Redesigning a minibinder for a Sphingomonas hemerythrin domain protein

The target is a hemerythrin domain-containing protein from Sphingomonas.

Target sequence: MDDRGAFERLAEHQRKILGILDDAEALALHGTADDAYCVGQKRWELLRAVTNYQYHKHAEVFDPMIARGMPDQIRKAKELKANCTKLGNEFRAYVARWTQSGVCDWQVYKPEALELIKAMRLHMAREARAIAMLMGETAYTRPIALAV

Starting minibinder sequence: MSKEERKELREEQKQLFKEIIKEWKEALKEFIKWIKKHFGGSNSKELKELIKEFVKDFKKDAKELKKHYKEYQKKEEEEEEEEEEE

Backbone model:
């Protein structure tokens, strides 16, 4: 498995998630309780995209590095994998909470959704940088044209 | 890394794949329940078409993930065989 192909595939997942987060943010800022269906649809899309990305991070980066990396790479990959798993569990709990309750109280939903979106963007940016460094990629020194 | 540790990683990947598919099924089921509870009885034809599209999206994504899972498992087994044959 080549590093450039894996890095490009991960970036594609990141772009998809960020697009869904942009849509979810717009709904939170400009929507009303009448948009609960649209919010649920975006949450369903986000769940699939985030967990799909989690699988690919583990399969294409973390686990191969744990199996065949240098000691420092192994340590970092295990750390990133554990953090990914922890945050994935927290995200799944968020999704389960709001899927069952729906958007019954917009005043509670809106600030929580916006806070989650902010946290996810920050985590993804930090994790993507750490993955690039872990892979020893000249790609992490390239301008990321899609970061803006 | 030992042969046993590599098999454990592949088993973990298998369990992660299975957990994700199960979670997608459960989340879809709960979302459909929610939609029916809040929109059931009014305009049910359009509601049924929306539910059908969500099921279709789930099936497509699950098929694609399963394909990638099989490809990664095969590649990892091939790399292990190469390392072991030394």
């Amino acid at each position: 498995m080549d590093d450039r192909g894996a890095f490009e595939r991960l970036a594609e997942h990141q772009r998809k998630i960020l697009g869904i987060l942009d849509d979810a943010e717009a709904l939170a800022l400009h929507g009303t309780a009448d948009d609960a269906y649209c919010v649920g649809q975006k949450r369903w899309e986000l769940l699939r995209a985030v967990t799909n990305y989690q699988y690919h991070k583990h399969a294409e980066v973390f686990d191969p590095m744990i199996a065949r990396g240098m000691p420092d790479q192994i340590r970092k990959a295990k750390e990133l994998k554990a953090n990914c798993t922890k945050l994935g569990n927290e995200f799944r709990a968020y999704v389960a909470r709001w899927t069952q309750s729906g958007v019954c109280d917009w005043q509670v939903y809106k600030p929580e959704a916006l806070e989650l979106i902010k946290a996810m963007r920050l985590h993804m940016a930090r994790e993507a940088r750490a993955i690039a460094m872990l892979m020893g990629e000249t790609a992490y020194t390239r301008p990321i044209a899609l970061a803006v | 890394m030992s042969k046993e540790e590599r098999k454990e990683l592949r088993e973990e990947q298998k369990q992660l794949f299975k957990e994700i598919i199960k979670e997608w099924k459960e989340a879809l089921k709960e979302f459909i329940k929610w939609i029916k509870k809040h929109f059931g009885g009014s305009n049910s034809k359009e509601l049924k078409e929306l539910i059908k599209e969500f099921v279709k999206d789930f099936k497509k994504d699950a098929k694609e993930l399963k394909k990638h899972y099989k490809e990664y498992q095969k590649k990892e087994e091939e790399e292990e065989e190469e390392e072991e044959e030394e």

Every structure here, like every gain, loss or neutral result, is computed rather than measured.

1. The first trial makes E12->Y, D61->Y and E76->Q in the starting design, our initial parent, and is predicted to be severely damaging. The original acidic residues form salt bridges with target K81, R48 and R68, respectively. The variant cannot be placed reliably on the target, perhaps because neutral side chains give up this charge pairing. The parent is kept.

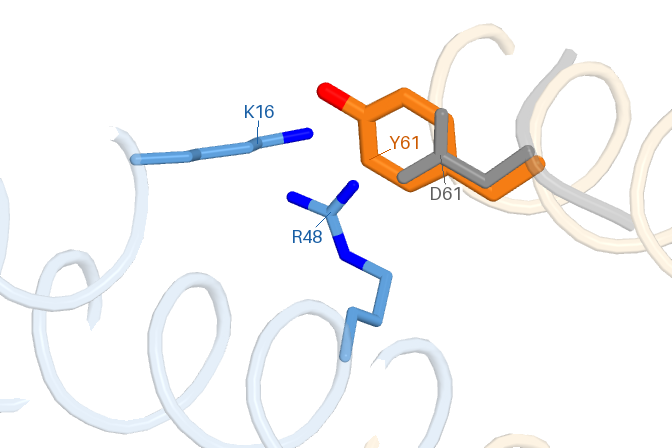
D61->Y overlaid on the parent's pose near target K16 and R48, with the old side chain gray, the new one orange and target residues blue. Each close-up shows one of several predicted models, with close polar atoms joined by dashes; the discussion ignores those that don't recur across predictions.

2. Together, I20->M, L50->E and F58->W are expected to hurt badly. Binder M20 still lies against target T51 and Y55, E50 stays on target Y37, and W58 adds target R48 to its contact with W44. These contacts do not explain the loss, though placing a charge where leucine covered an aromatic ring may be costly. The variant is discarded.

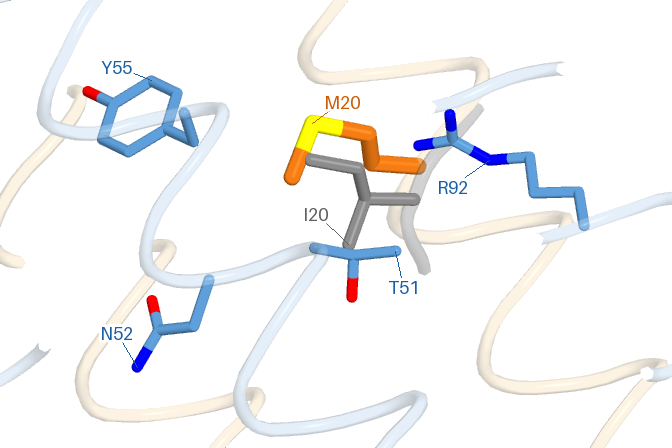
I20->M beside target T51, N52, Y55 and R92.

3. L9->H with W34->F is predicted to be highly damaging. Binder L9 covers the nonpolar target residues I66 and A67, whereas histidine lies against D63 instead. The smaller ring at binder position 34 keeps target A36 and reaches G102 but leaves Y37. Either loss of hydrophobic packing could be responsible, and neither substitution is kept.

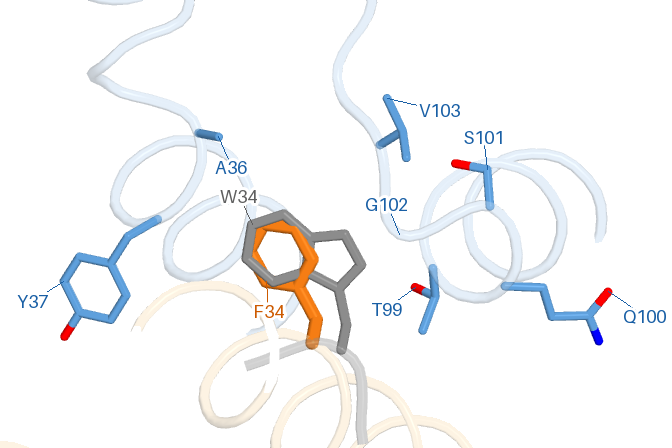
W34->F near target A36, Y37 and G102.

4. The pair L16->R and F39->I is predicted to be tolerated. Binder L16 rests on target Q54, Y55 and H58. Arginine gives up Q54, hydrogen-bonds to H58 and forms a salt bridge with target D63, but also approaches target K81, whose like charge may offset the gains. Binder I39 keeps the contact with target Y37. Without an advantage, the parent stands.

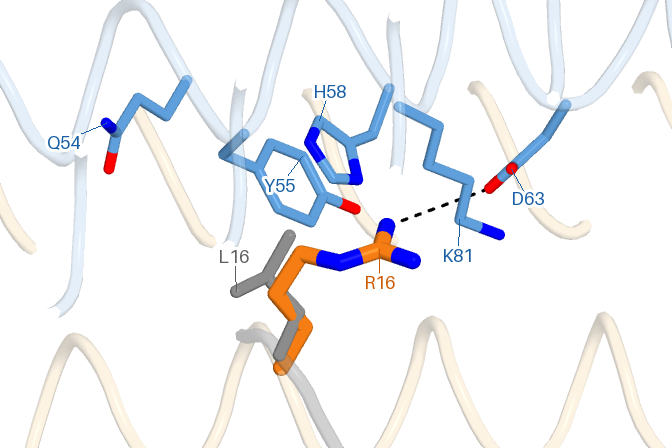
L16->R among target Q54, Y55, H58, D63 and K81.

5. Combining E30->W with L65->Q is expected to hurt. Binder position 30 still meets target T99, and position 65 still meets target Y55, but binder F17 and W24 lose contact with target Y55 and N52, respectively. A polar amide may suit the tyrosine ring less well than leucine does, although the tryptophan could also contribute. Both are dropped.

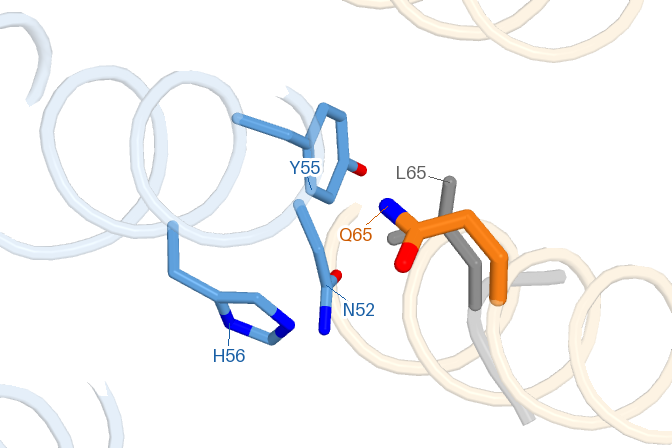
L65->Q beside target N52, Y55 and H56.

6. L9->D, F31->Y and F54->Y are predicted to be very damaging as a group. In the parent, L9 covers target I66 and A67, both phenylalanines meet target Y37 and Q41, and F31 also reaches target G40 and W44. No dependable binding geometry emerges for the variant. Burying a carboxylate or an unpaired hydroxyl costs energy, which may explain the result. The parent remains.

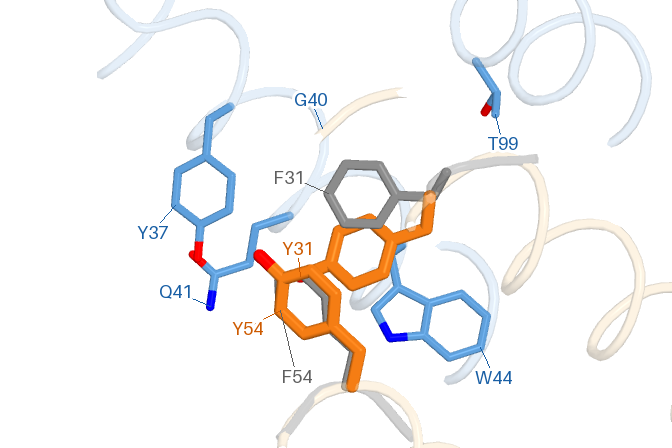
F31->Y and F54->Y overlaid on the parent's pose near target Y37, G40, Q41 and W44.

7. This trial introduces L9->R, Y72->R and E83->Q and is expected to hurt. Binder position 9 trades target I66 and A67 for D63, as it did with histidine. Binder Y72 hydrogen-bonds to target H56 and E60, while its replacement only grazes the surface, and position 83 loses a faint contact with target R68. The recurring losses suggest that L9 matters, though it is never changed alone. Nothing carries forward.

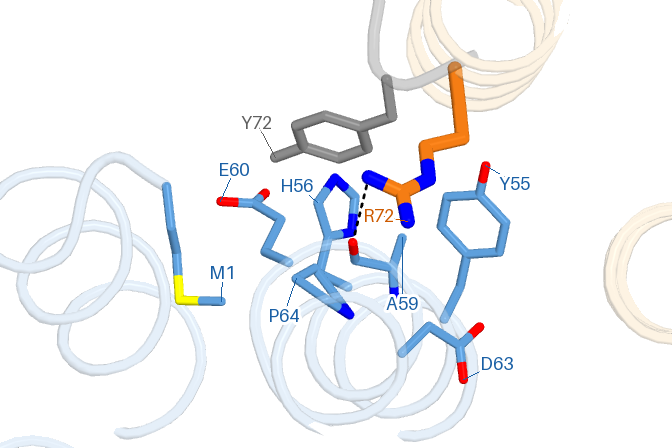
Y72->R near target Y55, H56, A59, E60 and P64.

8. The set E12->F, F39->P and L65->F is expected to hurt greatly. The original residues pair with target K81 and lie against target Y37 and Y55, respectively, but the variant's placement is too uncertain to assign new contacts. A lost salt bridge, a proline disrupting the first helix and crowding at Y55 are all plausible causes. The parent is retained.

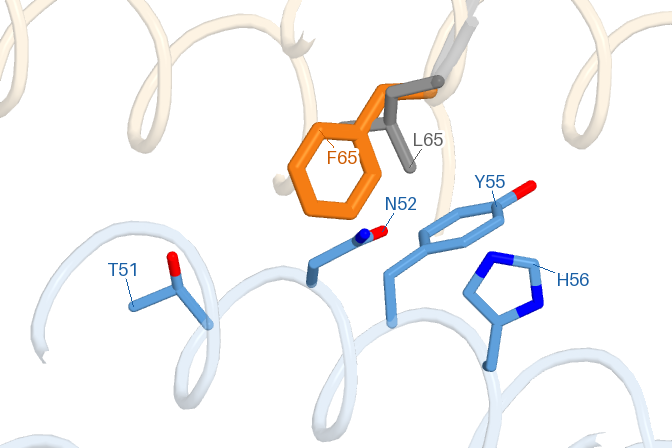
L65->F overlaid on the parent's pose near target T51, N52, Y55 and H56.

9. R6->H plus I20->L is predicted to be damaging. Binder position 6 makes only glancing contact before and after. Leucine at position 20 keeps target T51 but loses Y55, as does binder F17, so side-chain shape may matter here as well as hydrophobicity. Elsewhere, binder E83 pairs with target R68, while binder K75 nears the like-charged target R9. The variant is set aside.

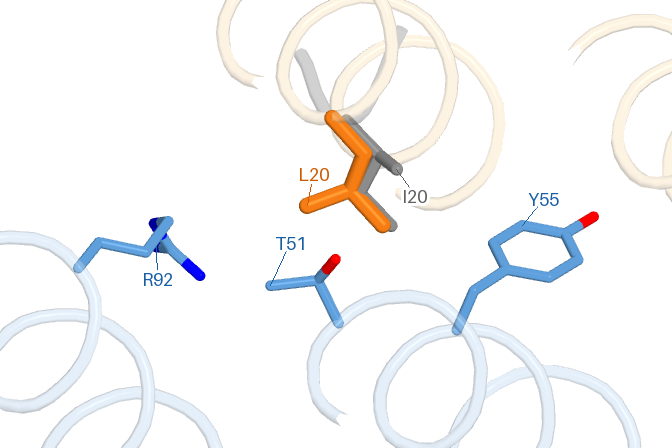
I20->L beside target T51, Y55 and R92.

10. Making A27->R and F54->I is predicted to be severely damaging. The small binder A27 sits against target W44, and binder F54 covers target Y37 and Q41. The variant has no reliable modelled placement. Arginine may be too large for the space beside W44, and isoleucine may not replace an aromatic face. The parent is unchanged.

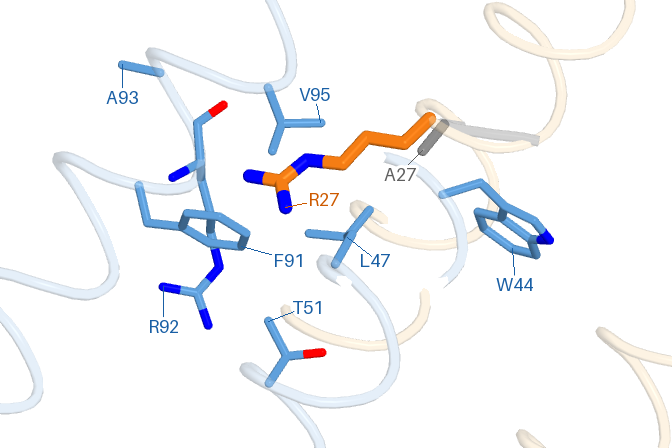
A27->R overlaid on the parent's pose near target W44, L47, T51 and R92.

11. M1->V with Y72->N is predicted to be tolerated. At the binder's N terminus, valine keeps target A67 but loses I66. Asparagine at position 72 gives up the hydrogen bonds to target H56 and E60 and merely brushes Y55 and A59. Binder Y72 thus seems less important than its contacts suggest. Neither substitution is adopted.

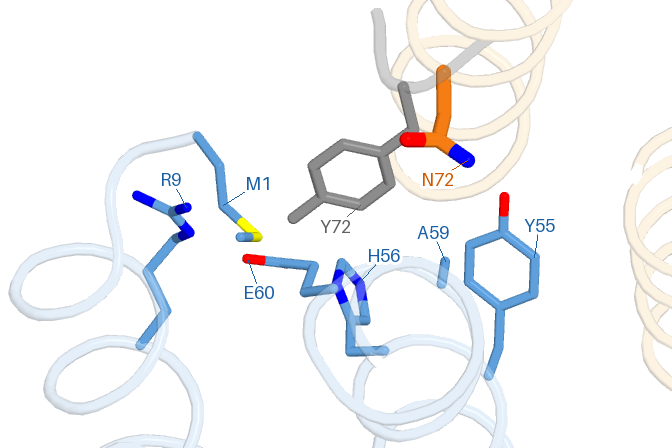
Y72->N near target Y55, H56, A59 and E60.

12. E30->D and F54->Y are expected to neither help nor hurt. The shorter acid still meets target T99. Tyrosine preserves phenylalanine's packing against target Y37 and Q41 and adds hydrogen bonds to both. Its tolerance here points toward L9->D or F31->Y as the likelier problem in trial 6. The parent stays.

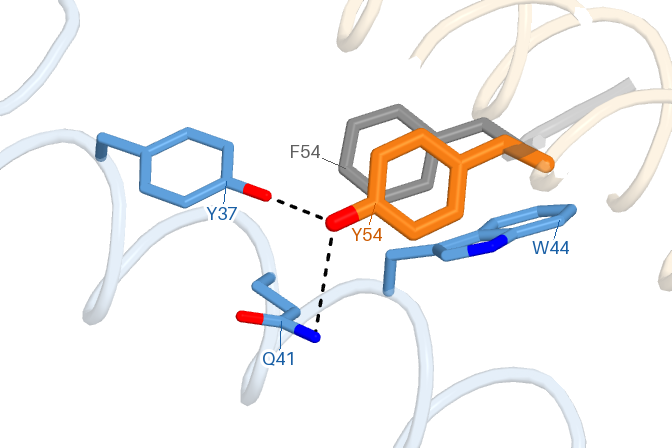
F54->Y beside target Y37, Q41 and W44.

13. The substitutions R6->Y, F39->Y and E79->F are predicted to be tolerated. Binder Y6 settles against target A67, which arginine only grazed, and binder Y39 stays on target Y37. Position 79 exchanges its salt bridge with target R68 for packing against that residue. These effects may be small or may cancel, and the parent is kept.

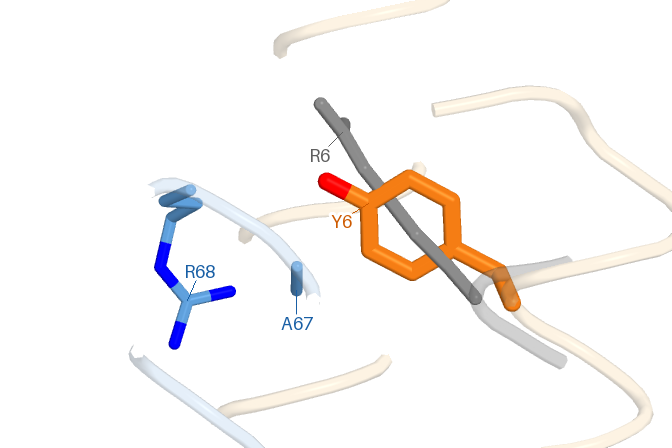
R6->Y beside target A67 and R68.

14. Pairing I20->A with Y72->M is expected to hurt. Alanine loses target Y55 and scarcely reaches T51, while methionine retains only target A59 from tyrosine's partners. Since trial 11 tolerates losing the Y72 contacts, a gap left at binder position 20 is the likelier cause. Both substitutions are discarded.

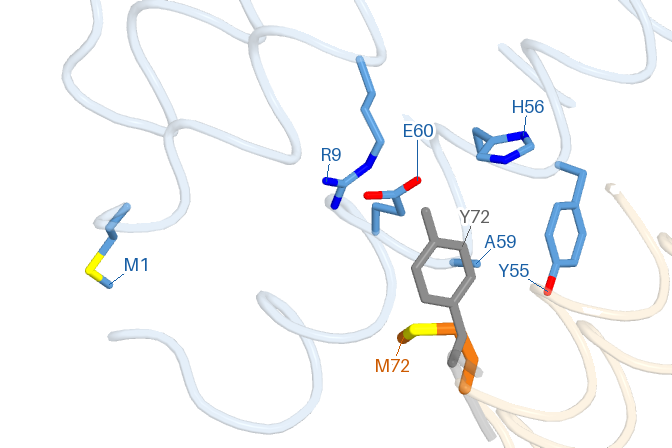
Y72->M near target Y55, H56, A59 and E60.

15. D57->E with E76->M is predicted to be advantageous. On the binder's second helix, D57 hardly reaches target R48, but glutamate, one methylene longer, forms a salt bridge with it. M76 gives up the bridge to target R68 and has no stable partner. Binder E19 also gains a bridge to target R92, and binder W24 gains packing against target L47. Better reach to R48 is a plausible explanation, although the substitutions are not tested separately. This variant becomes the parent.

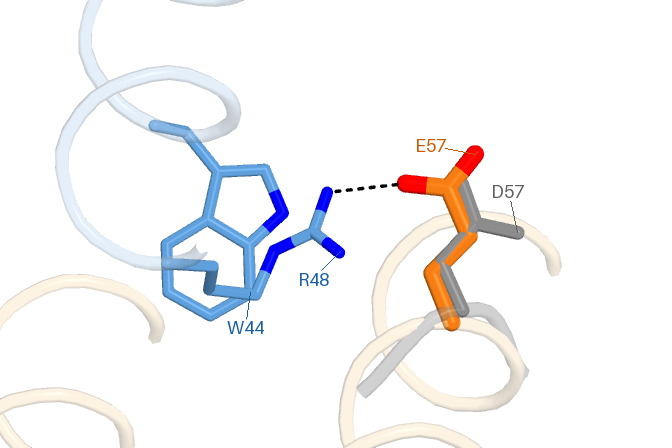
D57->E beside target W44 and R48.

16. Adding R6->Y, L50->A and H68->A to the new parent is expected to help. Tyrosine again turns a faint contact with target A67 into packing, while the alanines largely withdraw from target Y37 and H56, respectively. Binder Y72 gains contact with target D63. Because R6->Y also appears in the neutral trial 13, it cannot take sole credit, and the contacts do not fully explain the gain. All three substitutions are kept.

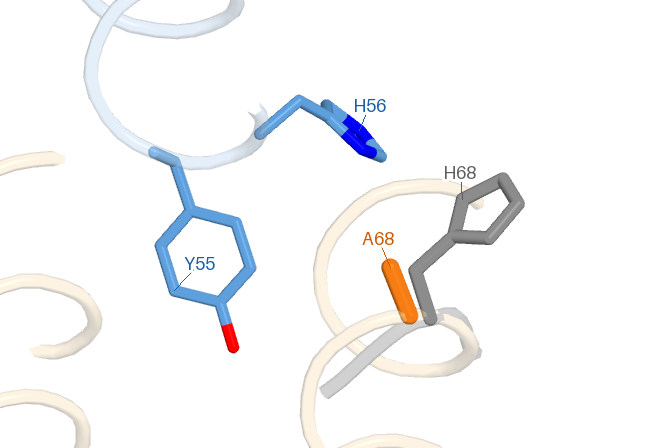
H68->A beside target Y55 and H56.

The best design overall comes from trial 16 and carries R6->Y, L50->A, D57->E, H68->A and E76->M. It is predicted to improve on the start, with a confidently modelled interface.

Final sequence: MSKEEYKELREEQKQLFKEIIKEWKEALKEFIKWIKKHFGGSNSKELKEAIKEFVKEFKKDAKELKKAYKEYQKKMEEEEEEEEEE

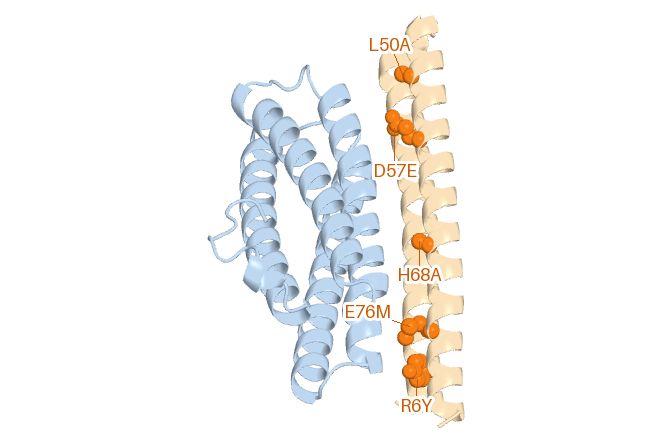
The final complex, with the target pale blue, the binder pale orange and side chains that differ from the start as orange spheres.

For this target, the predictions favor a hydrophobic binder face covering Y37, W44 and Y55. Binder F31, W34, I35, F39 and F54 surround target Y37; binder W24, A27, L28 and F58 meet target W44; and binder L16, I20 and L65 lie against target Y55. Since substitutions come in groups, individual preferences are inferences: leucine at 9 beside target I66, isoleucine at 20, a small residue at 27 and an aromatic ring at 54. Position 39 accepts isoleucine or tyrosine, and positions 50, 68 and 72 can accept smaller side chains.

Around this core, the favored design pairs acids with the target's basic residues: binder E57 and D61 with target R48, E12 with target K81, and E19 and E23 with target R92. Individual salt bridges to target R68 appear dispensable. The predictions disfavor combinations that put polar or charged residues at binder positions 9, 50 or 65, reshape position 20, enlarge position 27 or place proline at 39.